Student: One tyrosine on a strand of this target, a DUF4279 domain-containing protein from the Terrabacteria group, has a nanobody's framework gathered around it.

The target is MENNIEISFYMETSQVVDMNYIADALDINNAVFCSKGELCTSKNKKIKYISEVSYYSFGIKRKVNTSNKIDNFFHIIKTKRKLLKNIFNKFSFTKEIIIYTWENDEEDTRLNLNTEQIKLISDIDINLSIIHYN

The starting nanobody is QVQLQESGGGLVQAGGSLRLSCAGSGRTSIINRFAWFRQAPGKEREFVSSIRRLGGRIVYRDSVKGRFTIARDNAANAVYLQMNSLKPEDTAVYYCAAQVGGDVDYYWGQGTQVTVSS

In silico complex, binder last:
């Protein structure tokens, strides 16, 4: 069951990139981003800090109670496929999709990626990481 | 809820050393990255160093490379910053910070003062 997973997209670069421009172009809800060297505000307690990297992240949190998180996440990626490829060609981002899982004594955690989702990962040339927490 | 508590700050002469500690409490098993930031009077909070759980990837601010060493103790759910060859410009409040799950936003500690005298 997907209630005990989280899935996110993350990219960062040591280049100075206008991440406001990137974020406006991607137009993905609840994205978190900042440009290297710029003043960012942590939403937690509104703490301001200077970012060391240009970064962008979005995802579906663990607390979201649904059985189709993976499908929903990859639907977003699919709709942004060409734009993501253009961004990756223009800038030297380290980029990955990260799936987080937690131990659940009540049931096994099951991760299913279908063939189209696997092809999409390959097509946009992005790493997939799985991190399991006990 | 993740809570962070720094310790180990103090007054030291230039050229000296300090070791900062940050202990996490609460739901700490989900911390993916510990980081140290610092804030001098009248300046913004700036990155110093970070360490990730996955692969142990370590990043340093250029001005501290070779002088500062970050280390993580996963069993104690703690992070340390060994600061050697301290300079007056290292004077700041040092903050422990953590990223949780897939969230790139930081949870912050309350800070510990480091003062380096000439």

Numbering each chain sequentially, how do they meet?

Tutor: Every structure and binding effect here is inferred by computation, not observed. That tyrosine, the target's Y49, lies against binder residues F37, R45, Y106 and W108. The binder's CDR3 stretches from the target's Y100 to its S42–N44 segment, while arginines in CDR1 and CDR2 pair with the target's E12 and E96.

Student: With this nanobody as the template, the best design so far, what does R27->S + Y107->F do?

Tutor: The modelled interaction is essentially unchanged, so the template stays. Position 27 in CDR1 has no lasting contact either way. In CDR3, phenylalanine rests against the target's N44 as tyrosine does, suggesting the hydroxyl is dispensable.

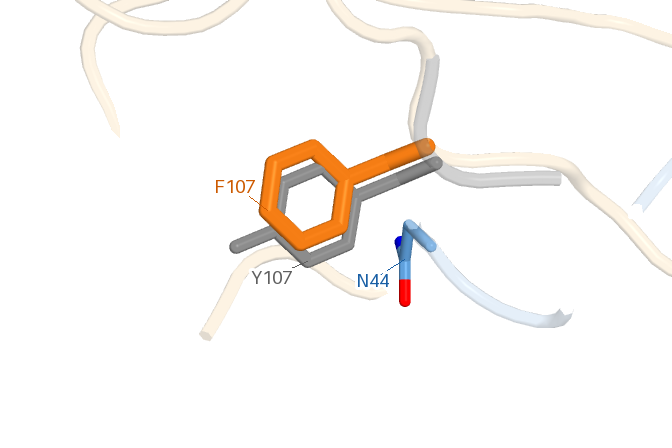
Y107->F beside the target's N44, with the old side chain gray, the new one orange and target residues blue. These views use one predicted model apiece and draw its polar contacts as dashes; a bond that most other predictions lack is treated as absent in the text.

Student: And I30->N + Y106->D?

Tutor: The modelled interface deteriorates sharply, and the binder cannot be placed reliably. In the template, I30 only grazes the target's Y133, whereas Y106 leans on the target's Y49 and hydrogen-bonds through its backbone to the target's S42. Trading that ring for a charge may be the costlier change.

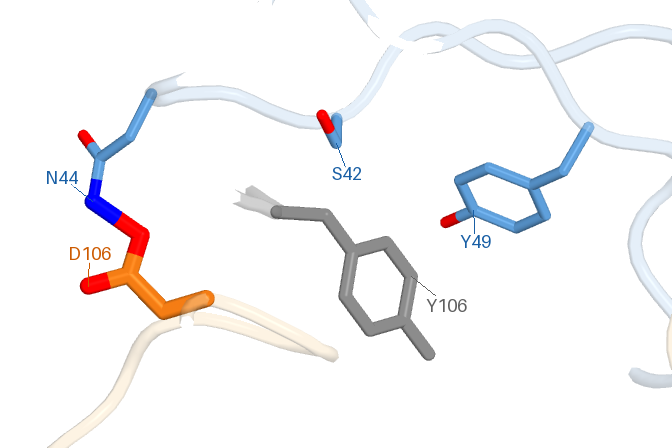
Y106->D with the target's S42, N44 and Y49.

Student: What about R57->W + G101->V?

Tutor: That is predicted to weaken binding, and the pose becomes uncertain. Tryptophan cannot keep R57's salt bridge from CDR2 to the target's E12. Branched valine might also disturb the backbone hydrogen bond from G101 to the target's Y100.

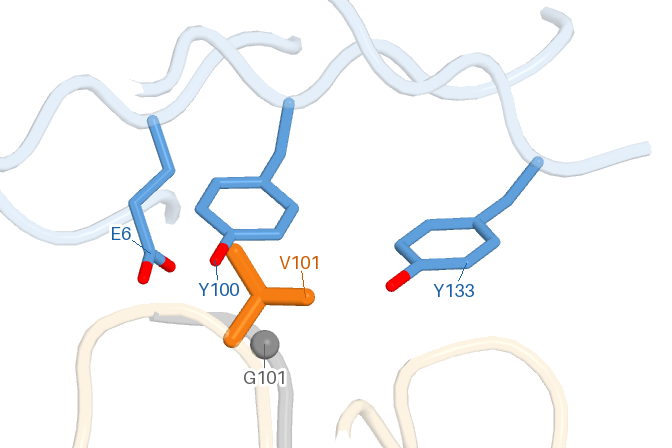
G101->V, laid onto the template's pose, with the target's E6, Y100 and Y133.

Student: How does G101->H + D103->L compare?

Tutor: Predicted binding holds about level, and the template stands. Histidine meets the target's W102, and the backbone bond to the target's Y100 passes to binder G102, which releases the target's E6. Leucine swaps D103's salt bridge with the target's K61 for contact with the target's Y10. Binder R57 loses its salt bridge too, so the new packing may offset the lost polar contacts.

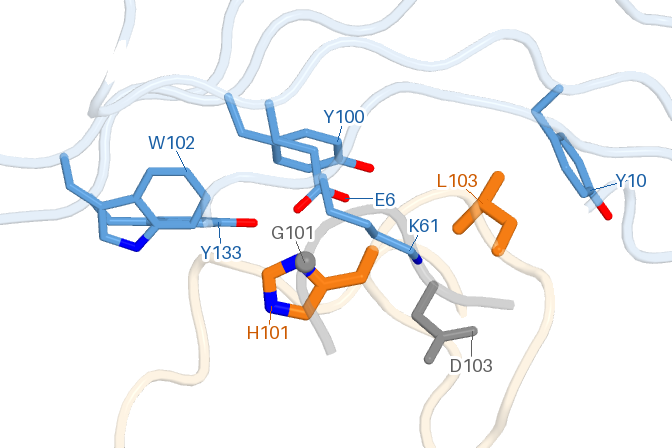
G101->H + D103->L with the target's E6, Y10, K61, Y100, W102 and Y133.

Student: What happens with R27->Q + Y106->V?

Tutor: The modelled interaction gets weaker, with no dependable pose. Since position 27 tolerates serine, suspicion falls on valine, which offers the target's Y49 less surface than the Y106 ring.

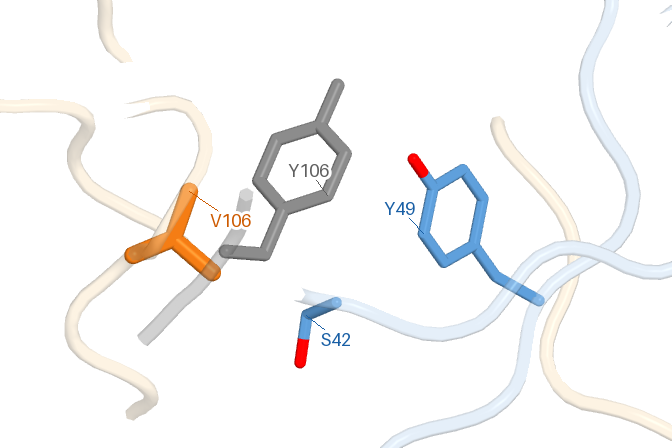
Y106->V with the target's S42 and Y49.

Student: And R57->K + G101->E?

Tutor: This variant is predicted to destabilize the complex severely, leaving its arrangement unresolved. Lysine keeps the charge that pairs with the target's E12. Glutamate brings a negative charge beside the target's Y100 and near its E6, where repulsion is plausible but unproven.

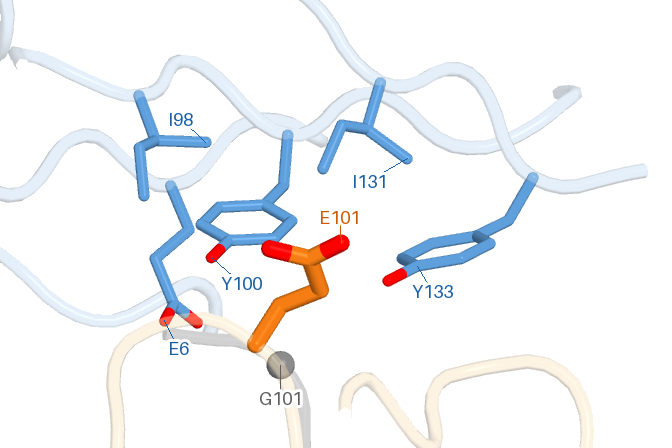
G101->E, laid onto the template's pose, with the target's E6, I98, Y100, I131 and Y133.

Student: What does N32->Y + G101->R give?

Tutor: The modelled interface deteriorates, and no placement is trustworthy. In the template, CDR1's N32 hydrogen-bonds to the target's Y100 and Y133, and G101 also bonds to that Y100. Adding bulk at both positions could crowd the area.

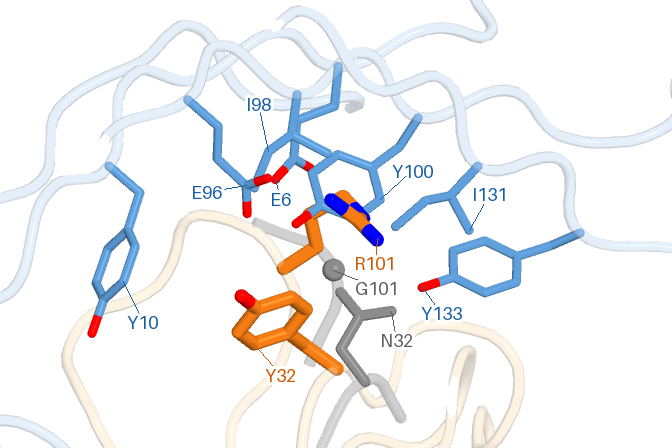
N32->Y + G101->R, laid onto the template's pose, with target residues including Y100, I131 and Y133.

Student: How about R33->F + D105->S?

Tutor: Weaker binding is predicted, again without a clear pose. Phenylalanine cannot form R33's salt bridge with the target's E12. Serine is probably too short to reproduce D105's hydrogen bonds to the target's S42 and the backbone of its K43 and N44. Either loss could matter.

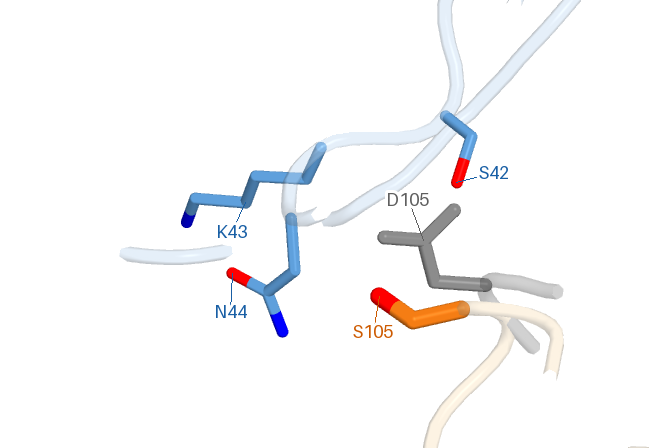
D105->S with the target's S42, K43 and N44.

Student: And D103->S + V104->A, both in CDR3?

Tutor: The pair is predicted to stabilize the complex and becomes the template. Serine gives up the salt bridge to the target's K61 and just brushes its V32 and S57. Valine fits among the target's Y10, V32, Y55 and S57; alanine keeps the tyrosine contacts and adds a backbone hydrogen bond to that S57. Smaller side chains may let the loop settle closer, although binder N32 loses its bond to the target's Y133.

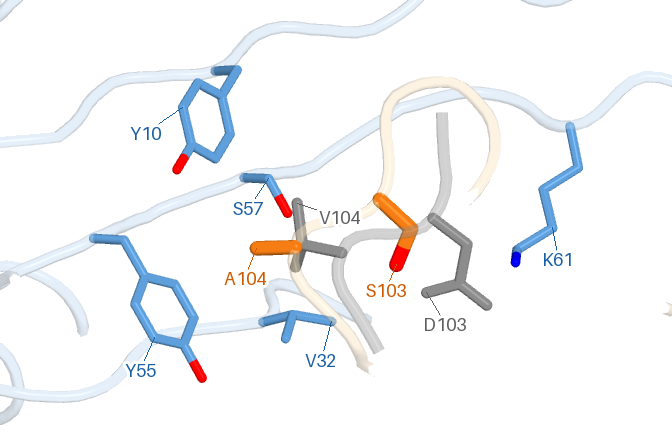
D103->S + V104->A with the target's Y10, V32, Y55, S57 and K61.

Student: What does F34->M + G101->P do?

Tutor: The modelled interface neither improves nor deteriorates appreciably, so neither change is kept. Position 34 in CDR1 stays clear of the target. Proline retains the backbone bond to the target's Y100 and touches its I131, while binder G102 loses its bond to the target's E6. Position 101 evidently need not be glycine.

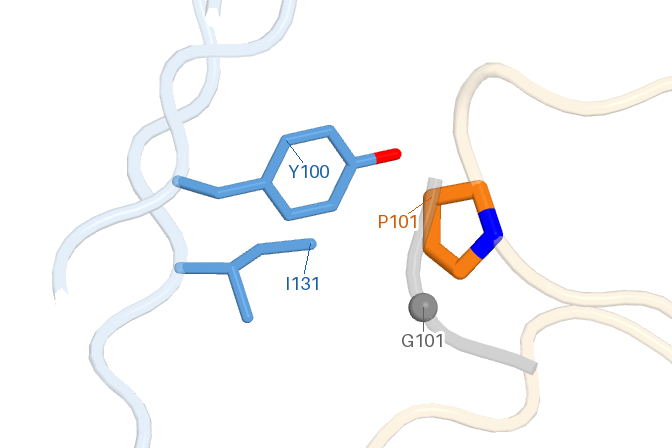
G101->P with the target's Y100 and I131, the old binder laid onto the new pose.

Student: And I30->L + V100->L?

Tutor: Predicted binding stays much the same, as does the template. The contact at binder position 30 moves from the target's Y133 to its W102, and leucine at 100 in CDR3 merely skims the target's E6. Binder A104 gains contact with the target's V32, but binder R27 nears the like-charged target R62, perhaps cancelling any benefit.

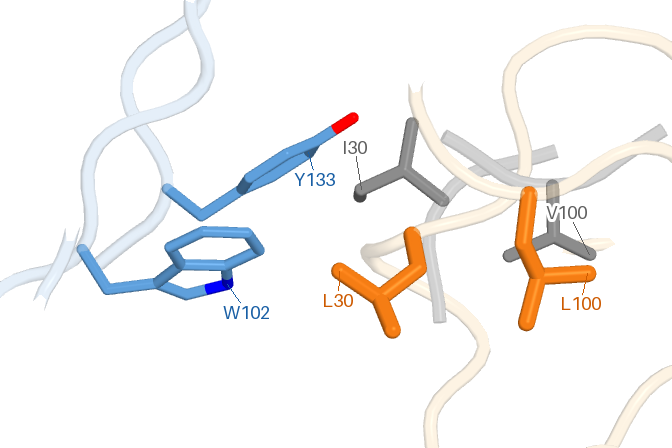
I30->L + V100->L with the target's W102 and Y133.

Student: What about T28->S + N32->G in CDR1?

Tutor: The modelled interaction gets stronger, making this the template. Serine, like threonine, only brushes the target's R62 and W102. Glycine surrenders N32's hydrogen bond and most of its contact with the target's Y100, while binder L54 gains contact with the target's S129. The contacts hardly explain the gain; extra room or flexibility might.

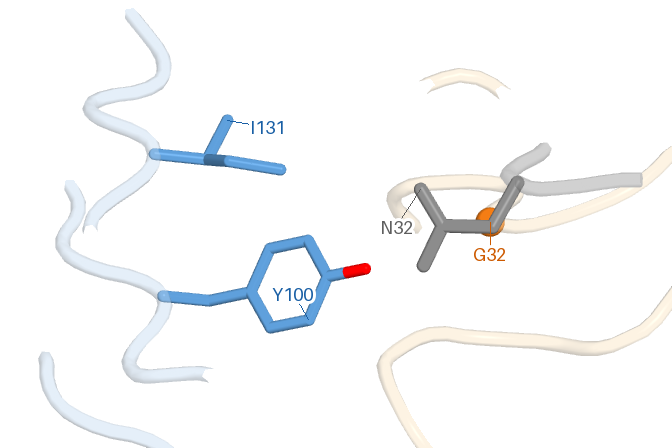
N32->G with the target's Y100 and I131.

Student: How does R57->N + D105->P fare?

Tutor: It is predicted to weaken binding greatly, and the pose is in doubt. In this template R57 only grazes the target's T94, whereas D105 touches the target's V32 and K43 and bonds to the latter's backbone. Proline lacks that carboxylate and constrains the loop, making it the likelier cause.

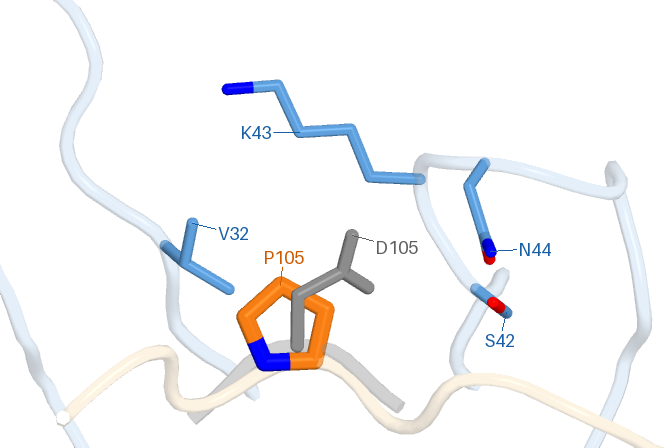
D105->P with the target's V32, S42, K43 and N44.

Student: And F34->M + V100->L together?

Tutor: The modelled interface improves, and both changes enter the template. Neither new side chain holds a contact with the target, but the pose shifts. Binder R27 and S28 gain backbone hydrogen bonds to the target's W102 and Y133 respectively, while binder I30 stops nestling against that aromatic patch. Each change also appears in an earlier neutral variant, so the effect seems indirect and dependent on context.

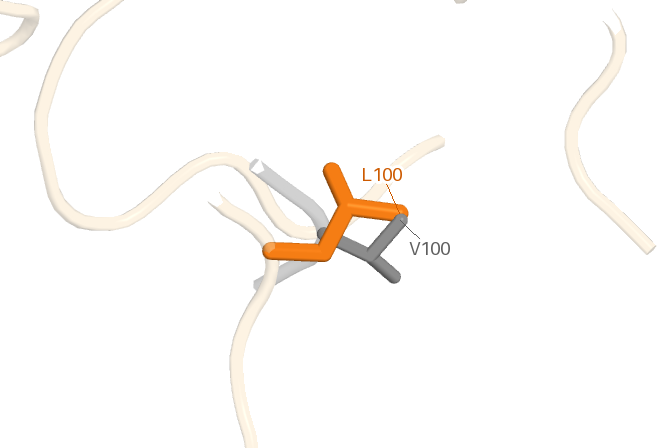
V100->L, with no target residue near enough to be drawn.

Student: What follows from D105->N + Y106->F?

Tutor: The modelled interaction gets much weaker. Phenylalanine still meets the target's Y49, and asparagine bonds to the backbone of the target's K43, but no longer its N44. The pose shifts, and binder R27 and S28 lose their hold on the target's W102 and Y133. Aspartate's charge may suit those backbone amides better, though the changes cannot be separated.

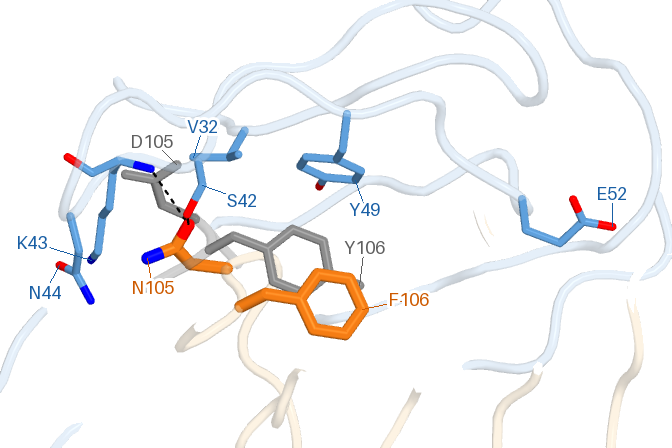
D105->N + Y106->F with target residues including S42, K43, N44 and Y49.

Student: And R53->S + G102->H?

Tutor: A large destabilization of the complex is predicted. Serine removes CDR2's salt bridge to the target's E96. G102 bonds through its backbone to the target's S8 and G59, whereas histidine engages the target's E6 and S57, and binder S29 loses its bond to that E6. A side chain at 102 may prevent the close approach glycine allows.

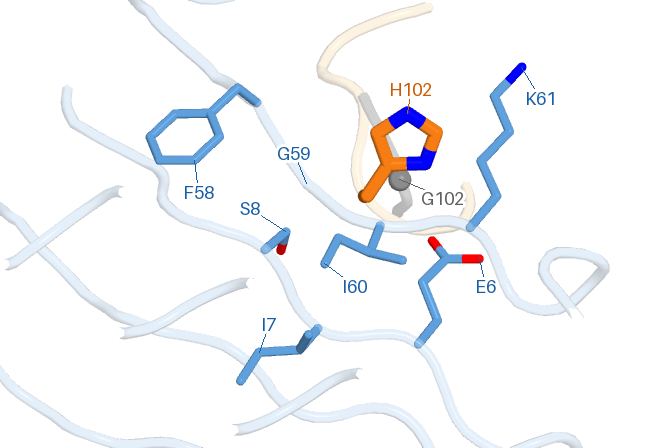
R53->S + G102->H, showing the histidine with target residues including E6, S8 and G59.

Student: What does S28->M + V59->H do?

Tutor: The modelled interface deteriorates markedly. The S28 backbone bond to the target's Y133 disappears, as does V59's contact from CDR2 with the target's E52, and neither replacement finds a partner. The pose shifts and binder R27 and S29 lose hydrogen bonds, so the larger side chains may not fit this arrangement.

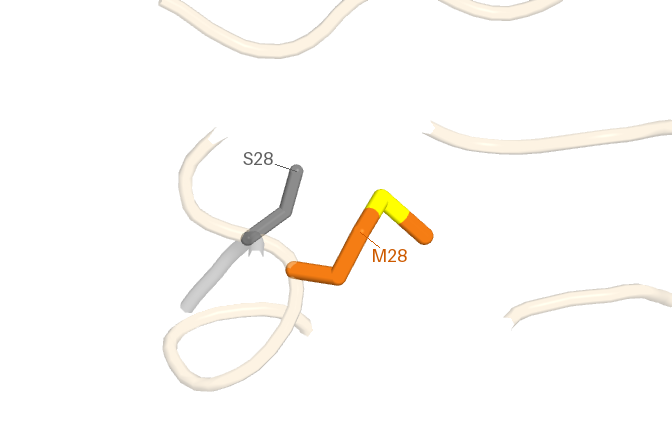
S28->M, with the old binder laid onto the new pose and no target residue near enough to be drawn.

Student: And S50->T + A104->P?

Tutor: Binding is predicted to weaken substantially. Threonine in CDR2 touches the target's E52 but lacks serine's hydrogen bond to it. Proline adds the target's Y55 and S57 to alanine's contact with its Y10, yet the pose shifts and binder residues 27–29 lose their hydrogen bonds. More local contact apparently cannot make up for that.

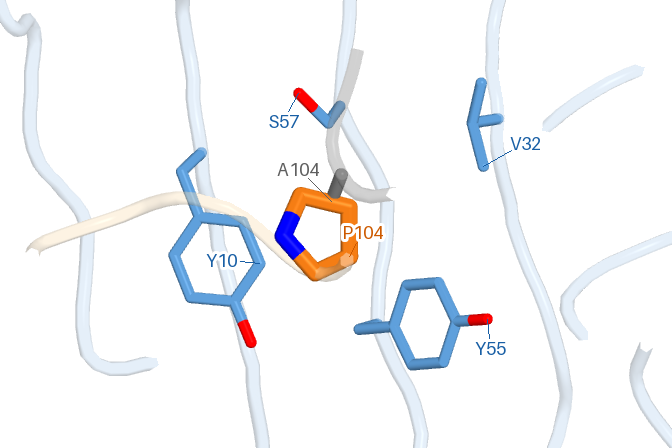
A104->P with the target's Y10, V32, Y55 and S57.

Student: Which design is best overall?

Tutor: The template carrying T28->S + N32->G + F34->M + V100->L + D103->S + V104->A. Its modelled interaction is far stronger than the starting one, and its interface is predicted with confidence.

Its sequence is QVQLQESGGGLVQAGGSLRLSCAGSGRSSIIGRMAWFRQAPGKEREFVSSIRRLGGRIVYRDSVKGRFTIARDNAANAVYLQMNSLKPEDTAVYYCAAQLGGSADYYWGQGTQVTVSS

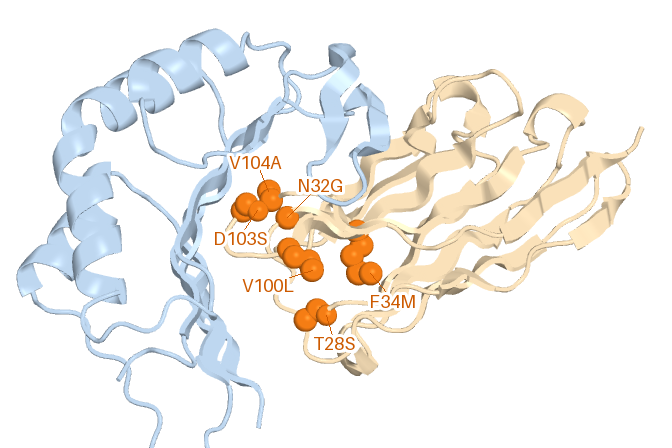
The final complex, with the target pale blue, the binder pale orange and side chains that differ from the start as orange spheres.

Student: So what does this target want from a binder?

Tutor: The predictions favor aromatic side chains at binder positions 37, 106 and 108 around the target's Y49, and aspartate at 105 facing the backbone of the target's K43 and N44. They favor arginines at 33 and 53 for the target's E12 and E96, and serine at 50 for its E52.

They also favor small residues where the loops come close: glycine at 102 against the target's S8 and G59, serine at 103, alanine at 104 beside the target's Y10, and serine at 28 with glycine at 32. Binder residues 27–30 then hydrogen-bond, largely through their backbone, along the target's Y100, W102 and Y133, in a pose that appears with methionine at 34 and leucine at 100.

The predictions disfavor replacing D105, removing the ring at 106, charge at 101, bulk at 28, 32 or 102, and proline at 104. Because the changes come in pairs, each of these single-position preferences remains an inference.